# Side-chain changes in a nanobody against the SMAD6 MH1 domain

The target is the MH1 domain of human SMAD6 (mothers against decapentaplegic homolog 6), an inhibitor of BMP signaling.

Target sequence: AALEPAGGGRSREARSRLLLLEQELKTVTYSLLKRLKERSLDTLLEAVESRGGVPGGCVLVPRADLRLGGQPAPPQLLLGRLFRWPDLQHAVELKPLCGCHSFAAAADGPTVCCNPYHFSRLCGPESP

Starting nanobody: QVQLQESGGGLVQAGGSLRLSCTTSGFTFSIKLVSWFRQAPGEEREFVGAIIPVFGITDYADSVKGRFTISRDNAKNTFYLQMNSLKTEDTAVYYCAAATGLSGKGSRPENFDYWGQGTQVTVSS

This is the structural model for those sequences.
């Protein structure tokens, strides 16, 4: 009808691509979380539900060659993007806080902290 | 007494929609994973999808991706399976199951300790 906005087909295509990327993020993150011990999962729960008010300790996971949309998506990127910064694209945007295992660890070490409240982001808004 | 109870099954025409509910009661411990399974006559139980309730993170079998959605109510005692664009091959008894751990085996029925009794979904052509 005459009242429908121009570009409706393009808007549906963009919405469809967004939904696919969101589901891919959830699927990849789900596979990561399935490997956590119960205590680690509880730590992440409290950090996320309190929005960092009770950030808790490190949640260490092995580095893995995980991908999102064909691009490298290491654990701290996945959790950071899902729970804090929806527009986060690269792990290099994240700086570990000084009390985090990842602050002192070598960049190519065997493990990385995936607790999203153990990192700061150089530029970007936090998810509401 | 810990219980899961499915409801909302029934007869629906192909292309239609149906919403199943899984009500949890009697839990004195945290449910870490809820999965939906289905079983057609003469077949083994098939994974449909799962949710990690604390995070709202979901995963689905390829056969239902884009058509089925799992969610949780605000009271946190009921999980839903919204089934859209139903096909005759979706006909089955649907079960919800709950686990207290995430040991990486959420798609396998043998890793769930708590099960509902099932609700029949029949999709007619």
């Amino acid at each position: 009808a005459a009242l429908e906005p121009a570009g409706g087909g393009r808007s549906r295509e963009a919405r469809s691509r967004l939904l696919l990327l969101e589901q891919e993020l959830k699927t990849v993150t789900y596979s990561l979380l399935k490997r956590l011990k119960e205590r680690s999962l509880d730590t992440l729960l409290e950090a996320v539900e309190s929005r960092g008010g009770v950030p808790g300790g490190c949640v260490l996971v092995p580095r893995a060659d995980l991908r999102l949309g064909g691009q490298p998506a290491p654990p701290q990127l996945l959790l950071g993007r899902l729970f804090r910064w929806p527009d986060l694209q690269h792990a290099v945007e994240l700086k570990p806080l000084c009390g985090c295992h990842s602050f002192a660890a070598a960049a190519d070490g065997p493990t990385v902290c995936c607790n999203p409240y153990h990192f700061s982001r150089l530029c970007g808004p936090e998810s509401p | 007494q810990v219980q899961l109870q499915e409801s909302g099954g029934g007869l629906v025409q192909a292309g239609g929609s149906l919403r199943l509910s899984c009500t949890t009661s009697g839990f004195t411990f945290s449910i870490k994973l809820v999965s939906w399974f289905r079983q057609a006559p003469g077949e083994e139980r098939e994974f449909v999808g799962a949710i990690i309730p604390v995070f709202g993170i979901t995963d689905y079998a390829d056969s239902v991706k884009g058509r089925f959605t799992i969610s949780r109510d605000n009271a946190k005692n009921t999980f839903y399976l919204q089934m859209n664009s139903l096909k005759t091959e979706d006909t089955a008894v649907y079960y919800c199951a709950a686990a207290t751990g995430l040991s990486g085996k959420g798609s396998r029925p043998e890793n769930f300790d708590y099960w509902g009794q099932g609700t029949q979904v029949t999709v007619s052509s």

The site is mostly helical. It combines hydrophobic target residues, including Y30, L33, L41, L44, L45 and F83, with basic K26 and K34 and acidic E38, D42 and E49. The starting nanobody covers much of it with CDR2, helped by CDR1 and CDR3. Numbering is sequential along each chain and follows no antibody scheme.

Every structure and outcome here is computed, and none is measured. Each variant is compared with the parent sequence, meaning the best design up to that point.

## 1. G104L/S107F

What happens when two small CDR3 residues become large and hydrophobic?

Prediction: G104L/S107F is a far better predicted binder and becomes the parent sequence. Binder G104 offers only a backbone hydrogen bond to target K34, whereas leucine lies against target Y30, L33, K34 and L41. Binder F107 only grazes target Y30, so burial of the leucine is the likelier cause, although the changes are not tested separately.

The pose also shifts. Binder K32 trades its salt bridge with target D42 for one with E49, and binder G56 and D59 gain hydrogen bonds to target K26 and Y30, respectively.

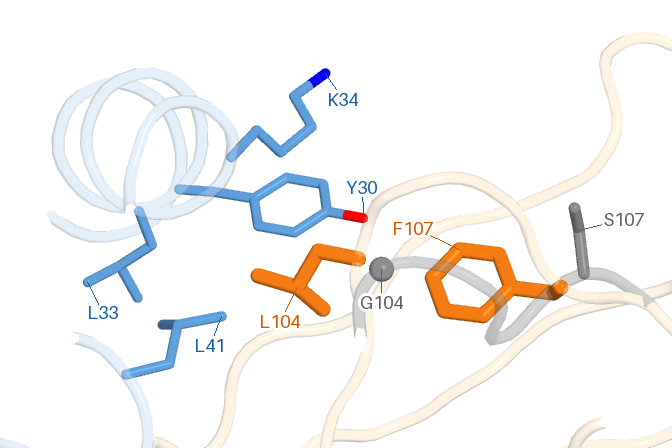
G104L/S107F near target Y30, L33, K34 and L41, with the old binder overlaid on the new pose (old side chains gray, new ones orange, target residues blue). Throughout, dashed lines are the polar contacts of just the one model drawn; the discussion ignores those that don't recur across predictions.

## 2. V54I/F55L

How does CDR2 respond to a larger residue at 54 and a smaller one at 55?

Prediction: V54I/F55L is computed to be unfavorable. The ring of binder F55 reaches target L33, L44, L45 and F83, but leucine keeps only L45 and F83. Binder position 54 also loses target L45. Together, the changes probably leave this hydrophobic patch less well filled.

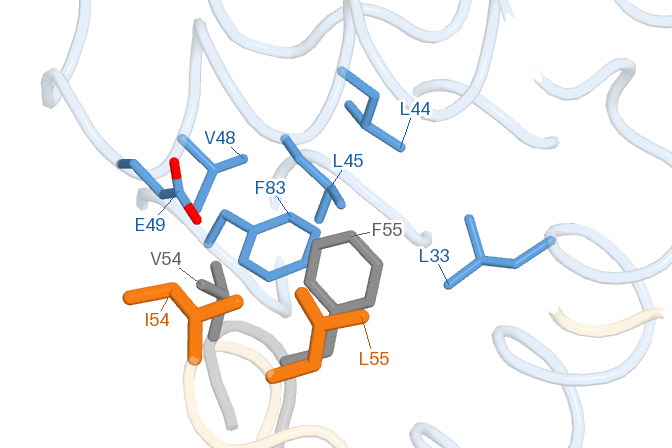
V54I/F55L beside target L33, L44, L45, E49 and F83.

## 3. V54I/K105G/N111R

What if V54I comes with two CDR3 changes instead?

Prediction: V54I/K105G/N111R is predicted to impair binding. Binder position 54 moves from target L45 to V48, and its neighbor F55 loses target L44. Neither CDR3 position has a steady contact in the parent sequence, and the new R111 only brushes target E38, so little seems to offset the disturbed packing.

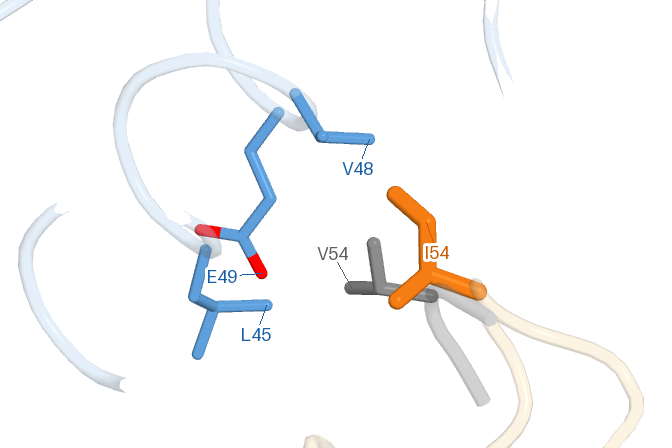
V54I with target L45, V48 and E49.

## 4. K32W/D59L

Can hydrophobic residues replace two charged ones?

Prediction: K32W/D59L is a far poorer predicted binder. It removes the groups that form binder K32's salt bridge to target E49 and binder D59's hydrogen bond to target Y30. Those losses may matter, but the variant cannot be placed reliably on the target, so its contacts are unknown.

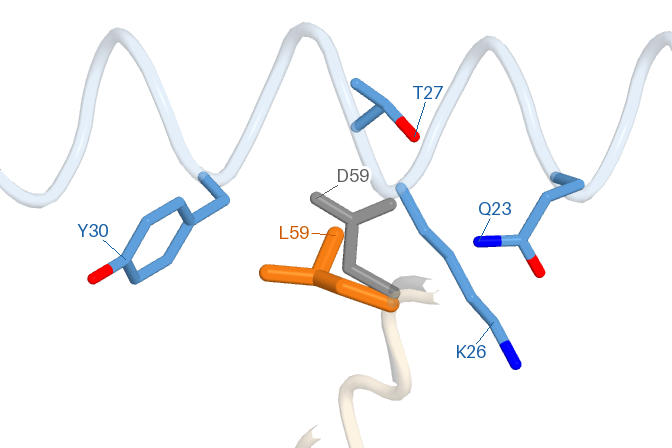
D59L near target Q23, K26, T27 and Y30, with the old binder overlaid on the new pose.

## 5. D59L/L104G

What follows when D59L accompanies a return to glycine at 104?

Prediction: D59L/L104G is computed to be strongly unfavorable. Binder G104 recovers its backbone bond to target K34 but gives up all the leucine's packing. Binder L59 touches target T27 and Y30, yet its side chain cannot hydrogen-bond to the tyrosine. Either loss could contribute.

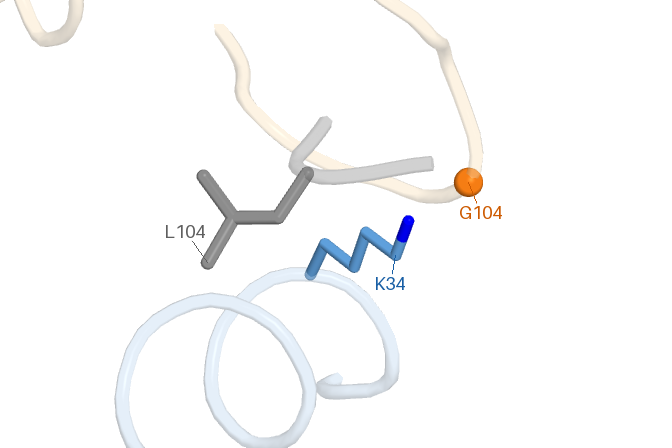
L104G beside target K34, with the old binder overlaid on the new pose.

## 6. V54F/L102M

How do a ring at 54 and a flexible side chain at 102 fare?

Prediction: V54F/L102M is a poorer predicted binder. Binder M102 keeps the leucine's contacts with target L41 and L45. Binder F54 leaves target L45 for V48 and F83, while binder F55 loses target L44 and L45, and the salt bridge to target E49 disappears. The added ring may crowd its neighbors.

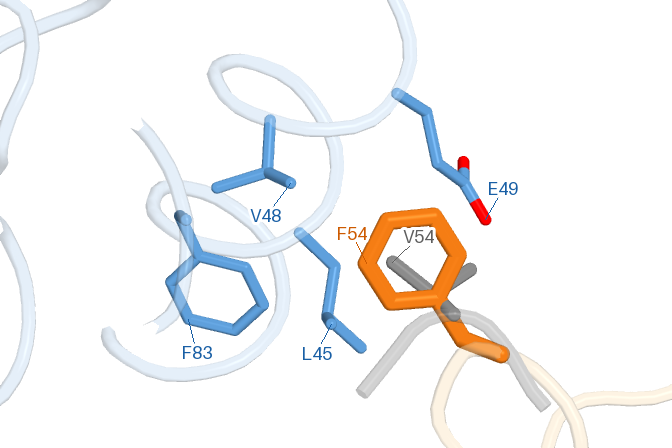
V54F among target L45, V48, E49 and F83.

## 7. S30N/F55I/T58I

What do an asparagine in CDR1 and two isoleucines in CDR2 bring?

Prediction: S30N/F55I/T58I is predicted to impair binding. Like leucine before it, isoleucine at binder position 55 misses target L33 and L44. Binder N30 loses the serine's hydrogen bond to target E49, and binder I58 finds no lasting partner. Both polar and hydrophobic losses probably count.

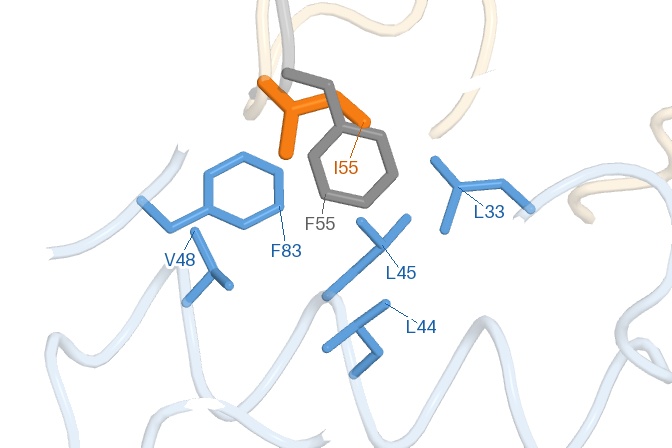
F55I with target L33, L44, L45, V48 and F83.

## 8. I52Y/F55Y

How do two tyrosines suit CDR2?

Prediction: The computed effect of I52Y/F55Y is strongly unfavorable. In the parent sequence, binder I52 rests on target Y30 and binder F55 sits among hydrophobic residues. Extra bulk at 52 or a buried hydroxyl at 55 could be costly, but the modelled pose is too uncertain to tell.

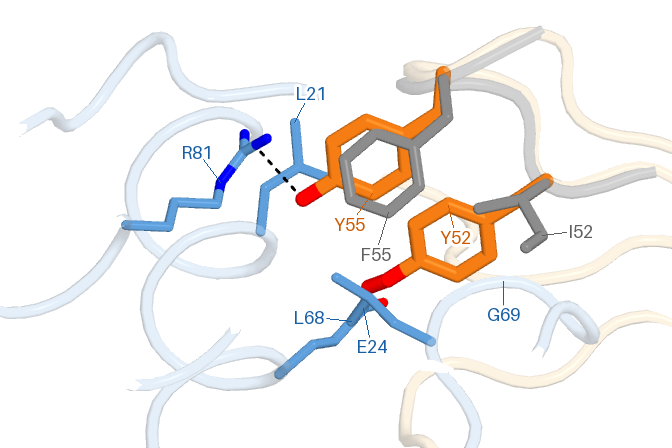
I52Y/F55Y with target L21, E24, L68, G69 and R81, the old binder overlaid on the new pose.

## 9. V54I/S103N/F107L

What if V54I is joined by an amide at 103 and a leucine at 107?

Prediction: V54I/S103N/F107L is probably a poorer predicted binder. Binder N103 gains a hydrogen bond to target E38, and positions 54 and 107 keep their partners. Binder F55 exchanges target L44 for V48. These contacts do not clearly explain the result.

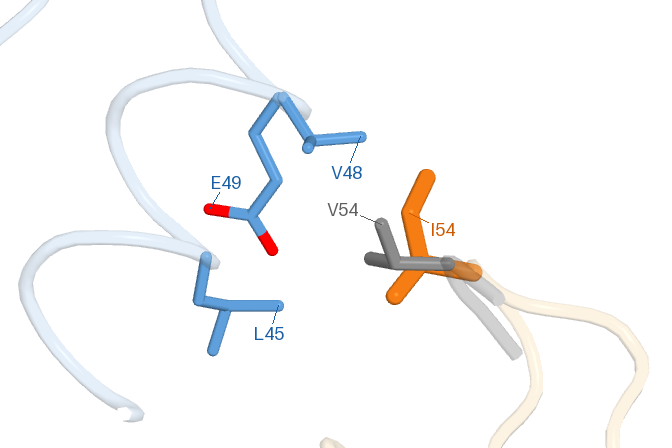
V54I next to target L45, V48 and E49.

## 10. F55L/I57W/D59I

Can the aromatic bulk of CDR2 move from 55 to 57 while 59 turns hydrophobic?

Prediction: F55L/I57W/D59I is predicted to impair binding greatly. Binder I57 touches target K26 and Y30, while tryptophan spreads across T29, Y30, L33, L82 and F83. However, binder L55 again loses target L33 and L44, and the hydrogen bonds to target Y30 and K26 vanish. Broader contact at one position apparently does not repay these losses.

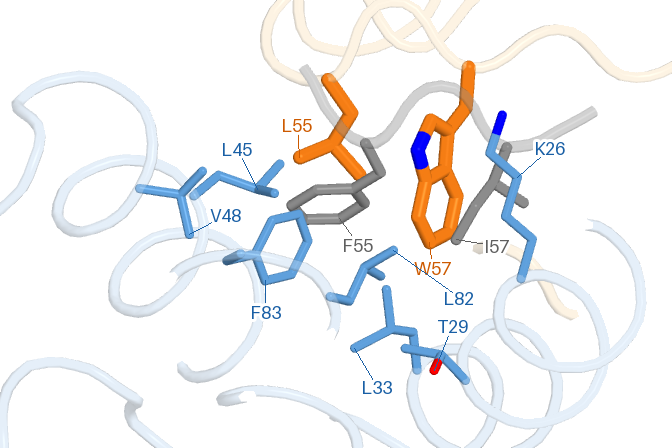
F55L/I57W amid target K26, T29, L33, L45, L82 and F83.

## 11. I52L/F55V/G56W

What about a tryptophan at 56, with valine at 55 and leucine at 52?

Prediction: I52L/F55V/G56W gives a far poorer predicted binder. Of the phenylalanine's partners, binder V55 retains only target F83, and binder position 52 comes away from target Y30. Binder W56 makes the same backbone bond to target K26 as glycine, so its ring seems to offer no compensation.

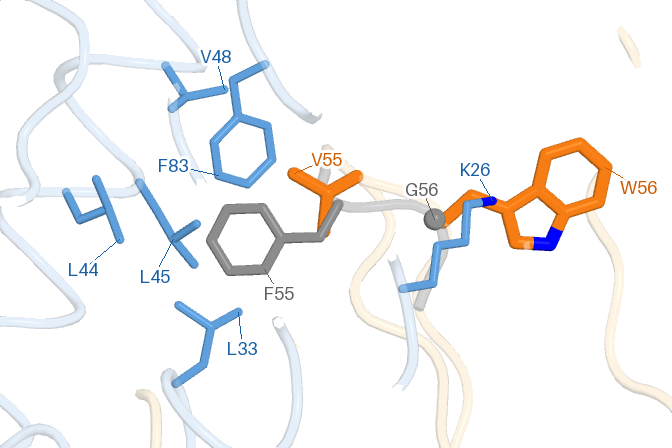
F55V/G56W near target K26, L33, L44, L45 and F83.

## 12. F29S/G101R/S103R

What do two arginines in CDR3 do, together with a serine in CDR1?

Prediction: F29S/G101R/S103R is predicted to improve binding, and all three changes enter the parent sequence. None of the replaced residues has a steady target contact. Binder R101 now forms salt bridges with target E38 and D42, and binder R103 pairs with target E38. Binder S29 still has no steady partner, so charge complementarity is the likely explanation, though no change is isolated.

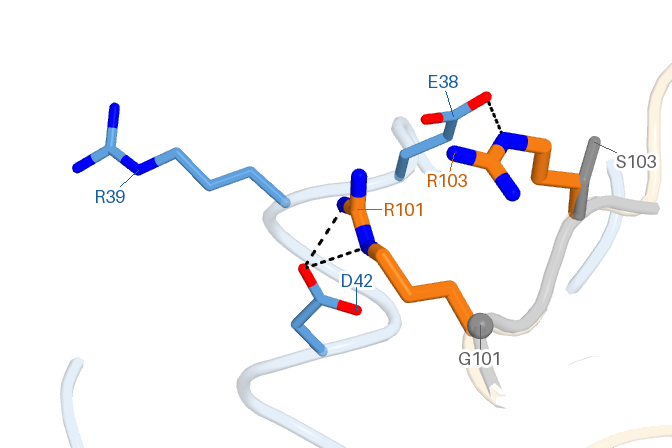
G101R/S103R with target E38, R39 and D42.

## 13. V54I/R103N/K105R

What if arginine sits at 105 instead of 103, alongside V54I?

Prediction: V54I/R103N/K105R is computed to be unfavorable. At binder position 103, the salt bridge to target E38 becomes a hydrogen bond, and binder position 54 slips from target L45 to V48. Binder R105 adds a hydrogen bond to the backbone of target R35, which is apparently not enough.

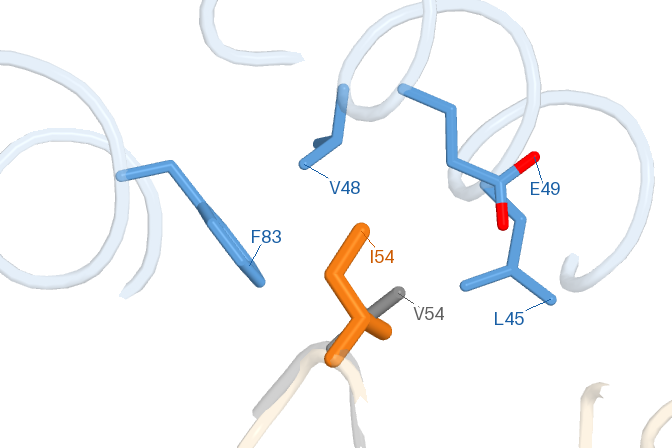
V54I beside target L45, V48, E49 and F83.

## 14. G56W/R101E

How does reversing the charge at 101 combine with tryptophan at 56?

Prediction: G56W/R101E is a poorer predicted binder. Binder E101 loses the salt bridges to target E38 and D42, which plausibly repel it, although binder R103 picks up D42. Binder W56 makes a backbone bond to target K26 while its neighbor F55 loses target L45, so the tryptophan may share the cost.

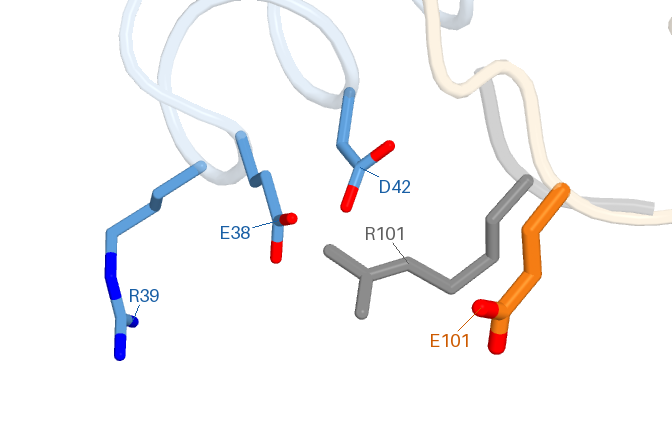
R101E near target E38, R39 and D42.

## 15. I52L/L104I

What happens when only the branching of two side chains changes?

Prediction: I52L/L104I is computed to be slightly favorable, and both changes are kept. Binder position 52 stays on target Y30. Binder I104 retains target Y30, L33 and K34 but loses L41. The contacts do not account for the small gain.

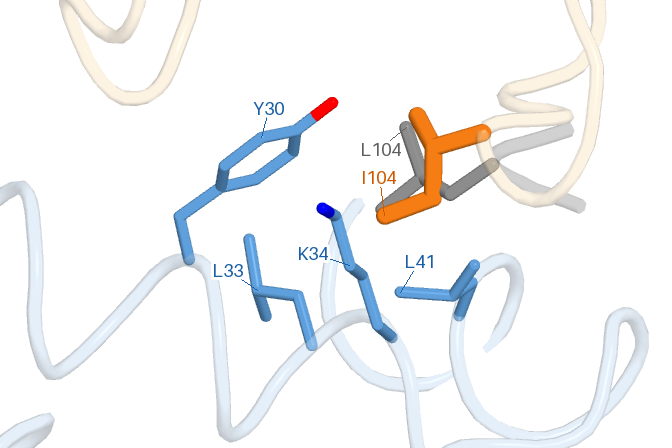
L104I with target Y30, L33, K34 and L41.

## The best design

Variant 15 ranks highest and is a far better predicted binder than the starting nanobody, with a confidently modelled interface. It carries F29S/I52L/G101R/S103R/G104I/S107F.

Final sequence: QVQLQESGGGLVQAGGSLRLSCTTSGFTSSIKLVSWFRQAPGEEREFVGAILPVFGITDYADSVKGRFTISRDNAKNTFYLQMNSLKTEDTAVYYCAAATRLRIKGFRPENFDYWGQGTQVTVSS

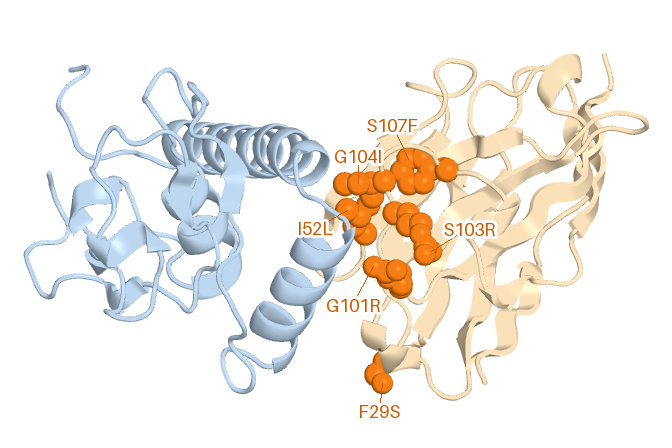
The whole final complex, with the target pale blue, the binder pale orange and side chains that differ from the start as orange spheres.

## What this target wants from a binder

The predictions favor a hydrophobic center. Binder F55 spans target L33, L44, L45 and F83, and leucine or isoleucine at binder position 104 covers target Y30, L33 and K34. Aliphatic residues at binder positions 52, 54, 57 and 102 complete the packing.

Around that center, they favor matched polar partners: binder R101 and R103 facing target E38 and D42, binder K32 paired with target E49, and binder D59 hydrogen-bonded to target Y30.

They disfavor variants that replace binder F55, enlarge V54 or G56, make D59 hydrophobic, return position 104 to glycine or put an acid at 101. Each of these changes is tested only alongside others, so the recurring patterns are firmer guides than any single variant.